Mutations in a nanobody designed against a GCN5-related N-acetyltransferase

The target was a GCN5-related N-acetyltransferase from Cupriavidus.

Target sequence: MIRDMRIRAAGPADVAAITEVFHACGLMGGDIDPSSSLYSLAVQGEKVIGCACGEVHEETVIIQAAAVLDQYRGRQVATHLVRAILMRARANGCTRAAVLTSEHPAFFARFGFTLTALDDMPQKMKLTTDFLRRFGARTHYMCRHLD

Starting nanobody sequence: QVQLVETGGGLVQPGGSLRLSCTASGFTFSNYVMNWVRQAPGKGLEWLSGIDGSGGNTYYADSVKGRFTISRDNAKNTLYLQMNSLQPDDTAVYFCAKLDVSYGRGVLVERVRWYWGQGTQVTVSS

Co-folded model of the target and the binder:
């Protein structure tokens, strides 16, 4: 549906564009460092219309954000963004992907993620899950193996 | 910049008590849930307790419920942890922690950021 869209990795020059996408979607900016985390961008022409972030913790990539500008939603942009993060994580030696999502477990289930016990999650995700059970929205911890 | 500074750690005998403090700066302290987290030698991070911005609601991990009390003084931007009946397996570095979560429209995965200080060492031994 979106003509001339492509997916690419982010570099340091993209921090402002990523921040703009996050803010347009109601997310906080800051702490955006494409050299320390995997950022994928969806670009139409020269406009960044969506981005996703994966943090690598040993053999696990944690999907930390996935946001698409309002007018481009429902057109599989997020699908391509997440796929690109998983491909890059695999290339960086990850054998597992993980996510915490409050409202979209069905999206990740279609990507082969399954609901998973907390005992196997990276420590940062375990802390986040413990917090969210008490002070936040219901969350789903999901995991898949990377081939 | 968010800054959290923990103090009050030390050496204590089994059965003893300690009170930890955490001074916060760089944000409107009273607007945020605050937490205590610990890491025992060779172990992972363990969430211990949380308190809402007003101090009206507190929550505890089962491992510390009944022995630890979280509180805050919003006028002093300070978080506290009163620890009673300390045992050797309470030996850990204790961190004051803030979790930021932002929920957006059309977002598949929320943005989450943990902030914590350098920690304060608590050692319980005879």
């Amino acid at each position: 549906m979106i003509r001339d869209m492509r997916i690419r990795a982010a570099g340091p020059a993209d921090v402002a564009a990523i921040t703009e996408v996050f803010h347009a979607c109601g997310l906080m900016g800051g702490d955006i460092d494409p050299s320390s985390s995997l950022y994928s961008l969806a670009v139409q022409g020269e406009k960044v219309i969506g981005c996703a972030c994966g943090e690598v913790h040993e053999e696990t990539v944690i999907i930390q954000a996935a946001a698409v500008l309002d007018q481009y939603r429902g057109r599989q942009v997020a699908t391509h963004l997440v796929r690109a993060i998983l491909m890059r994580a695999r290339a960086n030696g990850c054998t597992r992907a993980a996510v915490l999502t409050s409202e979209h477990p069905a999206f990740f289930a279609r990507f082969g993620f399954t609901l998973t016990a907390l005992d196997d999650m990276p420590q940062k995700m375990k802390l986040t899950t413990d917090f969210l059970r008490r002070f936040g929205a219901r969350t789903h911890y999901m995991c898949r193996h990377l081939d | 910049q968010v800054q959290l500074v923990e103090t009050g750690g030390g050496l204590v005998q089994p059965g003893g008590s300690l009170r930890l403090s955490c001074t916060a700066s760089g944000f409107t302290f009273s607007n945020y849930v605050m937490n205590w987290v610990r890491q025992a030698p060779g172990k992972g991070l363990e969430w211990l307790s949380g308190i809402d911005g007003s101090g009206g609601n507190t929550y505890y991990a089962d491992s510390v419920k009944g022995r630890f009390t979280i509180s805050r003084d919003n006028a002093k931007n300070t978080l506290y942890l009163q620890m009673n009946s300390l045992q050797p397996d309470d030996t850990a570095v204790y961190f004051c922690a803030k979790l930021d979560v932002s929920y957006g429209r059309g977002v598949l995965v929320e943005r989450v950021r943990w902030y914590w200080g350098q920690g304060t060492q608590v050692t319980v031994s005879s």

All structures and binding changes here were computed, not measured, and reflect how a structure prediction model rated each variant's interface.

Design 1. V109A and E110L altered the binder's CDR3 loop, where Val109 had nestled among target Ile63, Gln64, Ala65, Val99 and Phe108, and Glu110 had hydrogen-bonded to target Ser102. The pair gave a predicted gain and became the running best. Ala109 touched target Ile63, while Leu110 lay against target Leu100 and Thr139 and formed a backbone hydrogen bond with that leucine. Less crowding at 109 or better hydrophobic contact at 110 could explain the gain, but neither mutation was tested alone.

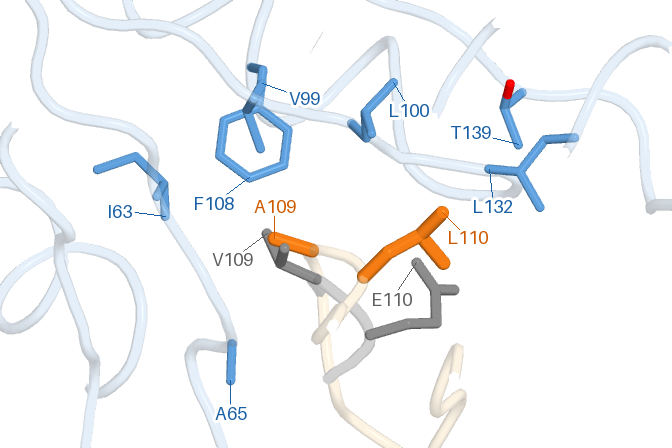
V109A and E110L near target Ile63, Leu100, Phe108 and Thr139, with old side chains gray, new ones orange and target residues blue. Throughout, dashed lines are the polar contacts of just the one model drawn; some don't hold up in repeat predictions, and the text doesn't count them.

Design 2. V101A and L110W changed CDR3 residues that had touched target Leu132 (from Val101) and target Leu100 and Thr139 (from Leu110). The design scored level with the running best and was set aside. Trp110 kept the backbone bond and reached target Thr101, Ser102, Leu132 and Ala137, while Ala101 only grazed the target. The larger ring may have made up for contact lost elsewhere.

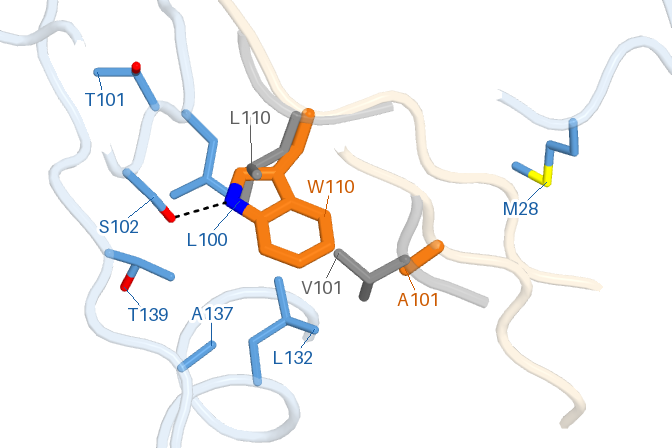
L110W and V101A near target Met28, Leu100, Ser102 and Leu132.

Design 3. R111Y replaced a CDR3 arginine that had rested on target Phe22 and Met28 and hydrogen-bonded to the target backbone at Met28 and Gly30. The modelled interaction got stronger, and the mutation was carried forward. Tyr111 met target Phe22, Leu27 and Gln64, and new backbone bonds joined binder Gly106 and Leu108 to target Val68 and Ala65, respectively. An aromatic ring probably suited this largely hydrophobic patch better than a flexible, charged chain.

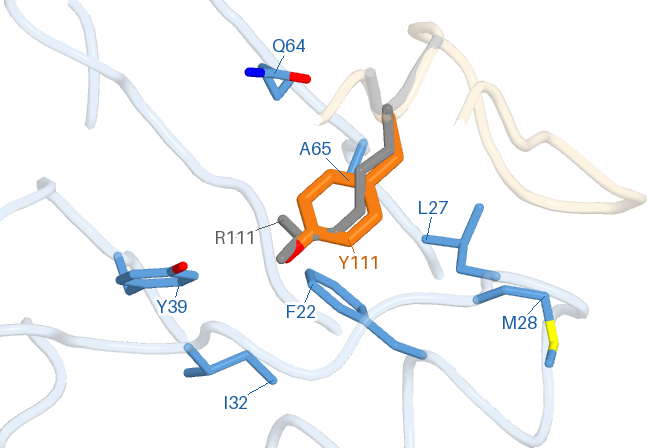
R111Y near target Phe22, Leu27, Met28, Tyr39 and Gln64.

Design 4. A109I enlarged the CDR3 alanine that had sat against target Gln64, Ala65 and Phe108, with a backbone bond to Ala65. The result was a large predicted loss, and the running best stood. The nanobody could not be placed on the target with confidence, so there were no reliable contacts to interpret. A bulky, branched side chain may not have fitted so near the target backbone.

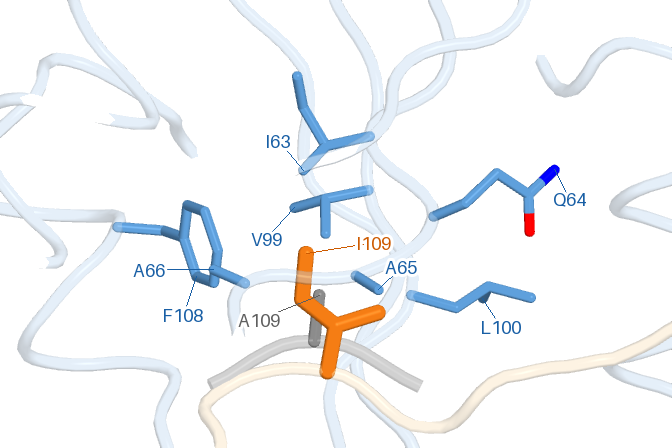
A109I near target Ile63, Gln64, Ala65, Val99 and Phe108.

Design 5. Y59F removed the hydroxyl from a CDR2 tyrosine that had leaned on target Phe135. Predicted binding was essentially unchanged, so tyrosine stayed. Phe59 contacted target Arg134 as well as Phe135, suggesting that the ring was sufficient here and the hydroxyl contributed little.

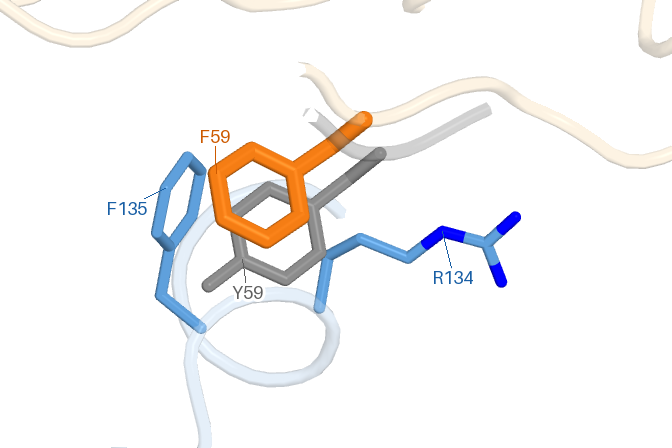
Y59F beside target Arg134 and Phe135.

Design 6. L110T and W114Q introduced smaller, polar residues into CDR3. Leu110 had touched target Leu100 and Thr139, while Trp114 had covered target Leu127 and Thr128, hydrogen-bonding to the latter. The design scored below the running best and was dropped. Thr110 stayed bonded to target Leu100 but lost target Thr139 and a backbone bond to Ala65. Gln114 hydrogen-bonded to target Lys124 and Thr128 but left Leu127. Polar bonds apparently could not replace the hydrophobic contact, though either mutation could have been responsible.

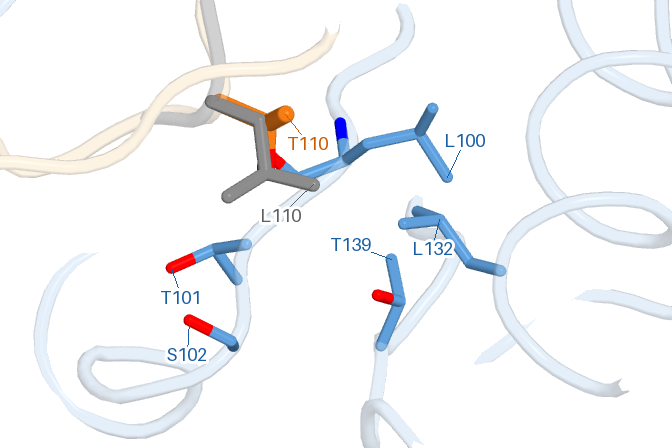
L110T near target Leu100, Thr101 and Thr139.

Design 7. L108V shortened a CDR3 leucine that had occupied a pocket formed by target Ala66, Ala78, His104, Phe107 and Phe108. The modelled interaction held steady, and leucine was retained. Val108 lost target Ala66 and Ala78 but still met the aromatic side of the pocket, which was perhaps the part that mattered most.

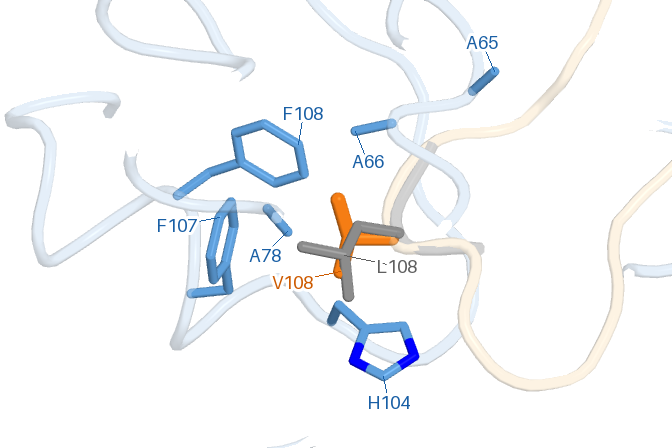
L108V near target Ala66, Ala78, His104, Phe107 and Phe108.

Design 8. Y115K put a positive charge at the end of CDR3, where tyrosine had only brushed target Gly30 and Asp31. It produced neither a predicted gain nor a loss and was not kept. Lys115 found no lasting partner, so having an aspartate nearby was evidently not enough to create a salt bridge.

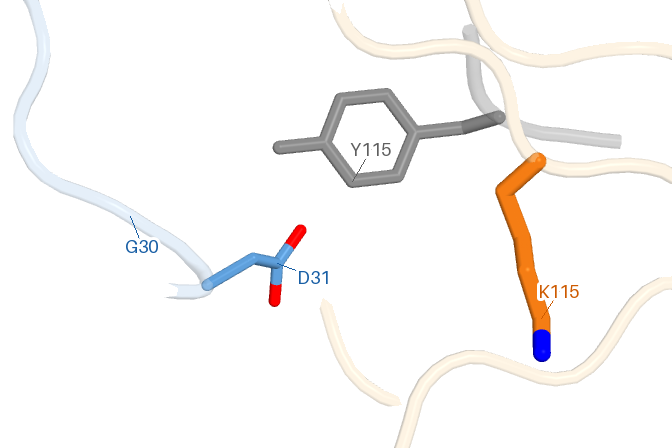
Y115K near target Gly30 and Asp31.

Design 9. V112F enlarged a CDR3 valine that had touched target Thr128 and hydrogen-bonded through its backbone to target Gln64. The design scored above the running best and replaced it. Phe112 kept those contacts and spread across target Ile62, Gln64, Leu100 and Lys124, while binder Trp114 gained contact with target Phe131. The ring probably filled space between the target's strands and helix that valine had left empty.

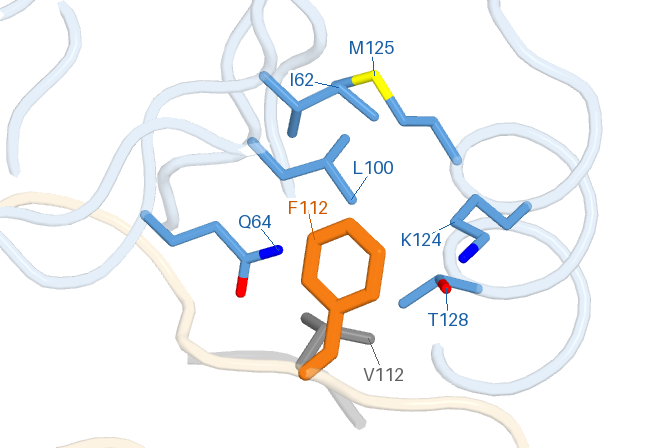
V112F near target Ile62, Gln64, Leu100, Lys124 and Thr128.

Design 10. Y103L and A109V were combined in CDR3. Tyr103 had skimmed target Gly26, Leu27 and Ser102, and Ala109 had lain against target Gln64 and Ala65. The modelled interaction got weaker, and neither mutation was kept. Leu103 made no persistent contact. Val109 added target Ile63, Val99 and Phe108 but lost its backbone bond to Ala65. Crowding at 109 would agree with design 4, although a cost from Y103L could not be excluded.

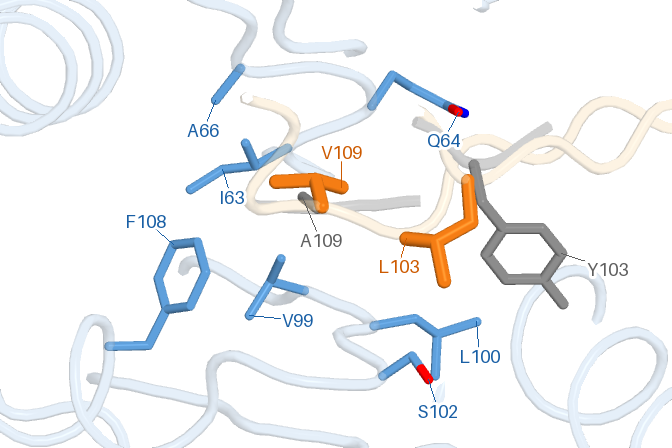
A109V and Y103L near target Ile63, Val99, Ser102 and Phe108.

Design 11. F112H exchanged the CDR3 ring lying among target Ile62, Gln64, Leu100, Lys124 and Thr128 for a smaller, polar one. The mutation was expected to hurt binding, so phenylalanine remained. His112 hydrogen-bonded to target Thr128 and touched Met125 but gave up Ile62 and Lys124, and binder Leu110 also lost packing. Together with design 9, this suggested that the site favored both bulk and hydrophobicity.

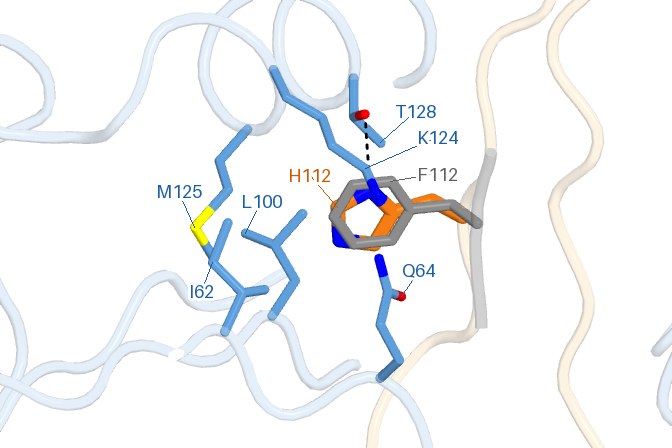
F112H near target Ile62, Leu100, Met125 and Thr128.

Design 12. G56S in CDR2 was paired with Y103D in CDR3. Gly56 had made no regular target contact, and Tyr103 had been at the fringe of target Gly26, Leu27 and Ser102. The design scored about the same as the running best, which stayed in place. Ser56 remained unengaged and Asp103 remained marginal, probably explaining why even a new charge made little difference.

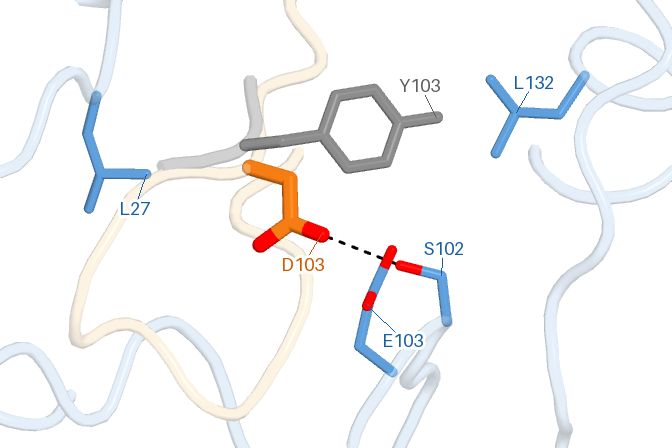
Y103D near target Leu27, Ser102 and Glu103.

Design 13. A109I was tried with binder Phe112 now present, replacing the alanine that had contacted target Gln64 and paired with the backbone of Ala65. The design scored far below the running best and was discarded. Ile109 reached target Ile63, Val99 and Phe108, but both it and binder Leu108 lost their backbone bonds to target Ala65. The extra bulk likely pried the loop from the target backbone, at a cost that added side-chain contact could not repay.

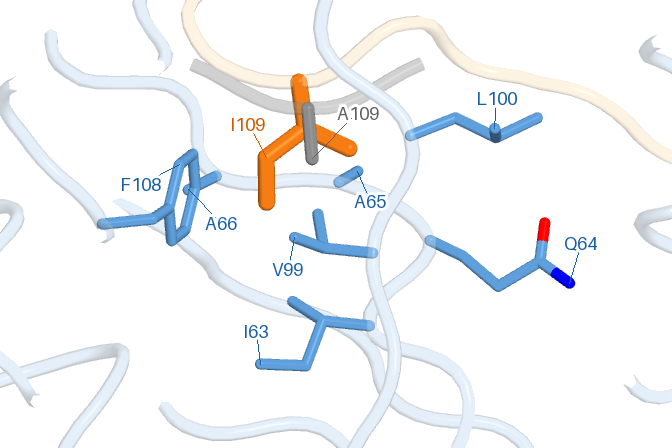
A109I near target Ile63, Ala65, Val99 and Phe108.

Design 14. G106M added a side chain to the CDR3 glycine whose backbone had bonded to target Val68. This brought a predicted loss, and glycine was retained. Met106 lay against target Arg73, but the Val68 bond disappeared, as did the bond from binder Leu108 to target Ala65. Glycine may have allowed a close approach or backbone shape unavailable to methionine.

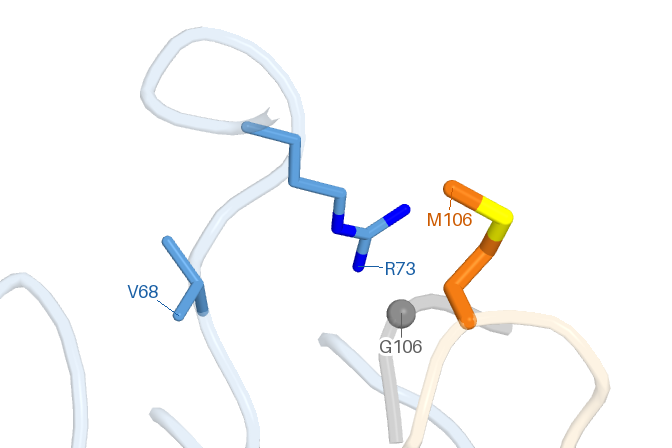
G106M near target Val68 and Arg73.

Design 15. R105L and W114R changed both sides of CDR3. Arg105 had bonded through its backbone to target Arg73, with their positive charges close together. Trp114 had covered target Lys124, Leu127, Thr128 and Phe131. The modelled interaction got much weaker, and the pair was rejected. Leu105 preserved the backbone bond, whereas Arg114 formed a salt bridge with target Glu55 and abandoned the helix. Losing tryptophan's packing was the likelier cause, consistent with design 6, but neither design isolated it.

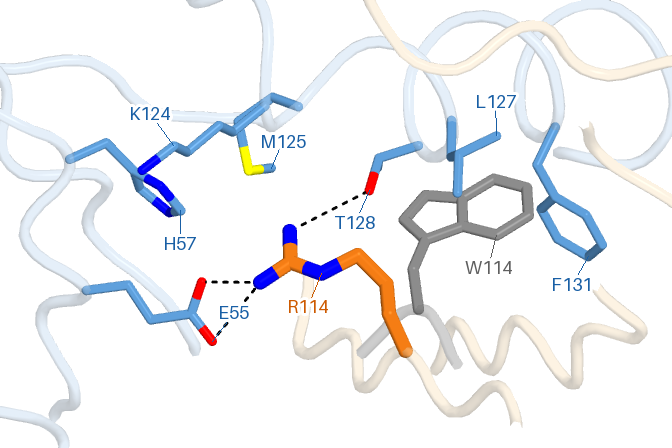
W114R near target Glu55, Lys124, Leu127, Thr128 and Phe131.

The overall best was design 9, which carried V109A, E110L, R111Y and V112F. It scored far above the starting nanobody, and its interface was predicted with confidence.

Final nanobody sequence: QVQLVETGGGLVQPGGSLRLSCTASGFTFSNYVMNWVRQAPGKGLEWLSGIDGSGGNTYYADSVKGRFTISRDNAKNTLYLQMNSLQPDDTAVYFCAKLDVSYGRGVLALYFRWYWGQGTQVTVSS

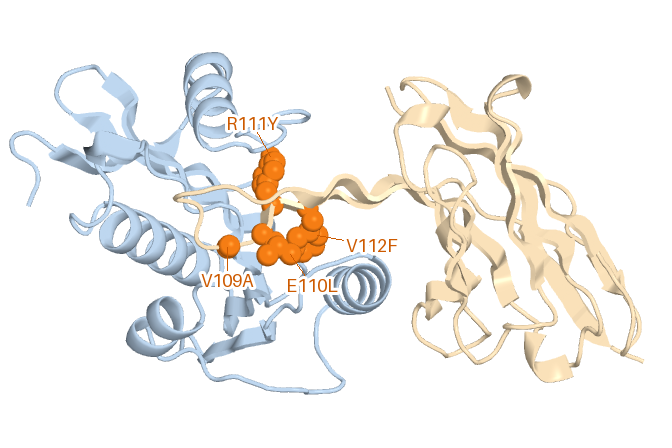
The final complex, with the target pale blue, the binder pale orange and side chains that differ from the start shown as orange spheres.

Against this target, the predictions favored a CDR3 whose residues 106 to 110 hydrogen-bonded to the target backbone around Ala65, Val68 and Leu100. That arrangement fared best with glycine at binder position 106 and alanine at 109. Around these small residues, the predictions favored hydrophobic anchors: leucine or valine at 108, probably leucine or tryptophan at 110, tyrosine at 111 beside target Phe22, and phenylalanine at 112 beside target Ile62. Binder Trp114 appeared worth preserving on the target helix bearing Leu127 and Phe131, where CDR1 and framework residues also packed. Binder positions 56, 59, 103 and 115 each tolerated a mutation without predicted benefit.

The predictions argued against branched side chains at binder position 109, methionine at 106, and polar or charged replacements for the hydrophobic anchors. New contacts, even hydrogen bonds or a salt bridge, generally did not improve modelled binding when backbone pairing or hydrophobic packing was lost in exchange.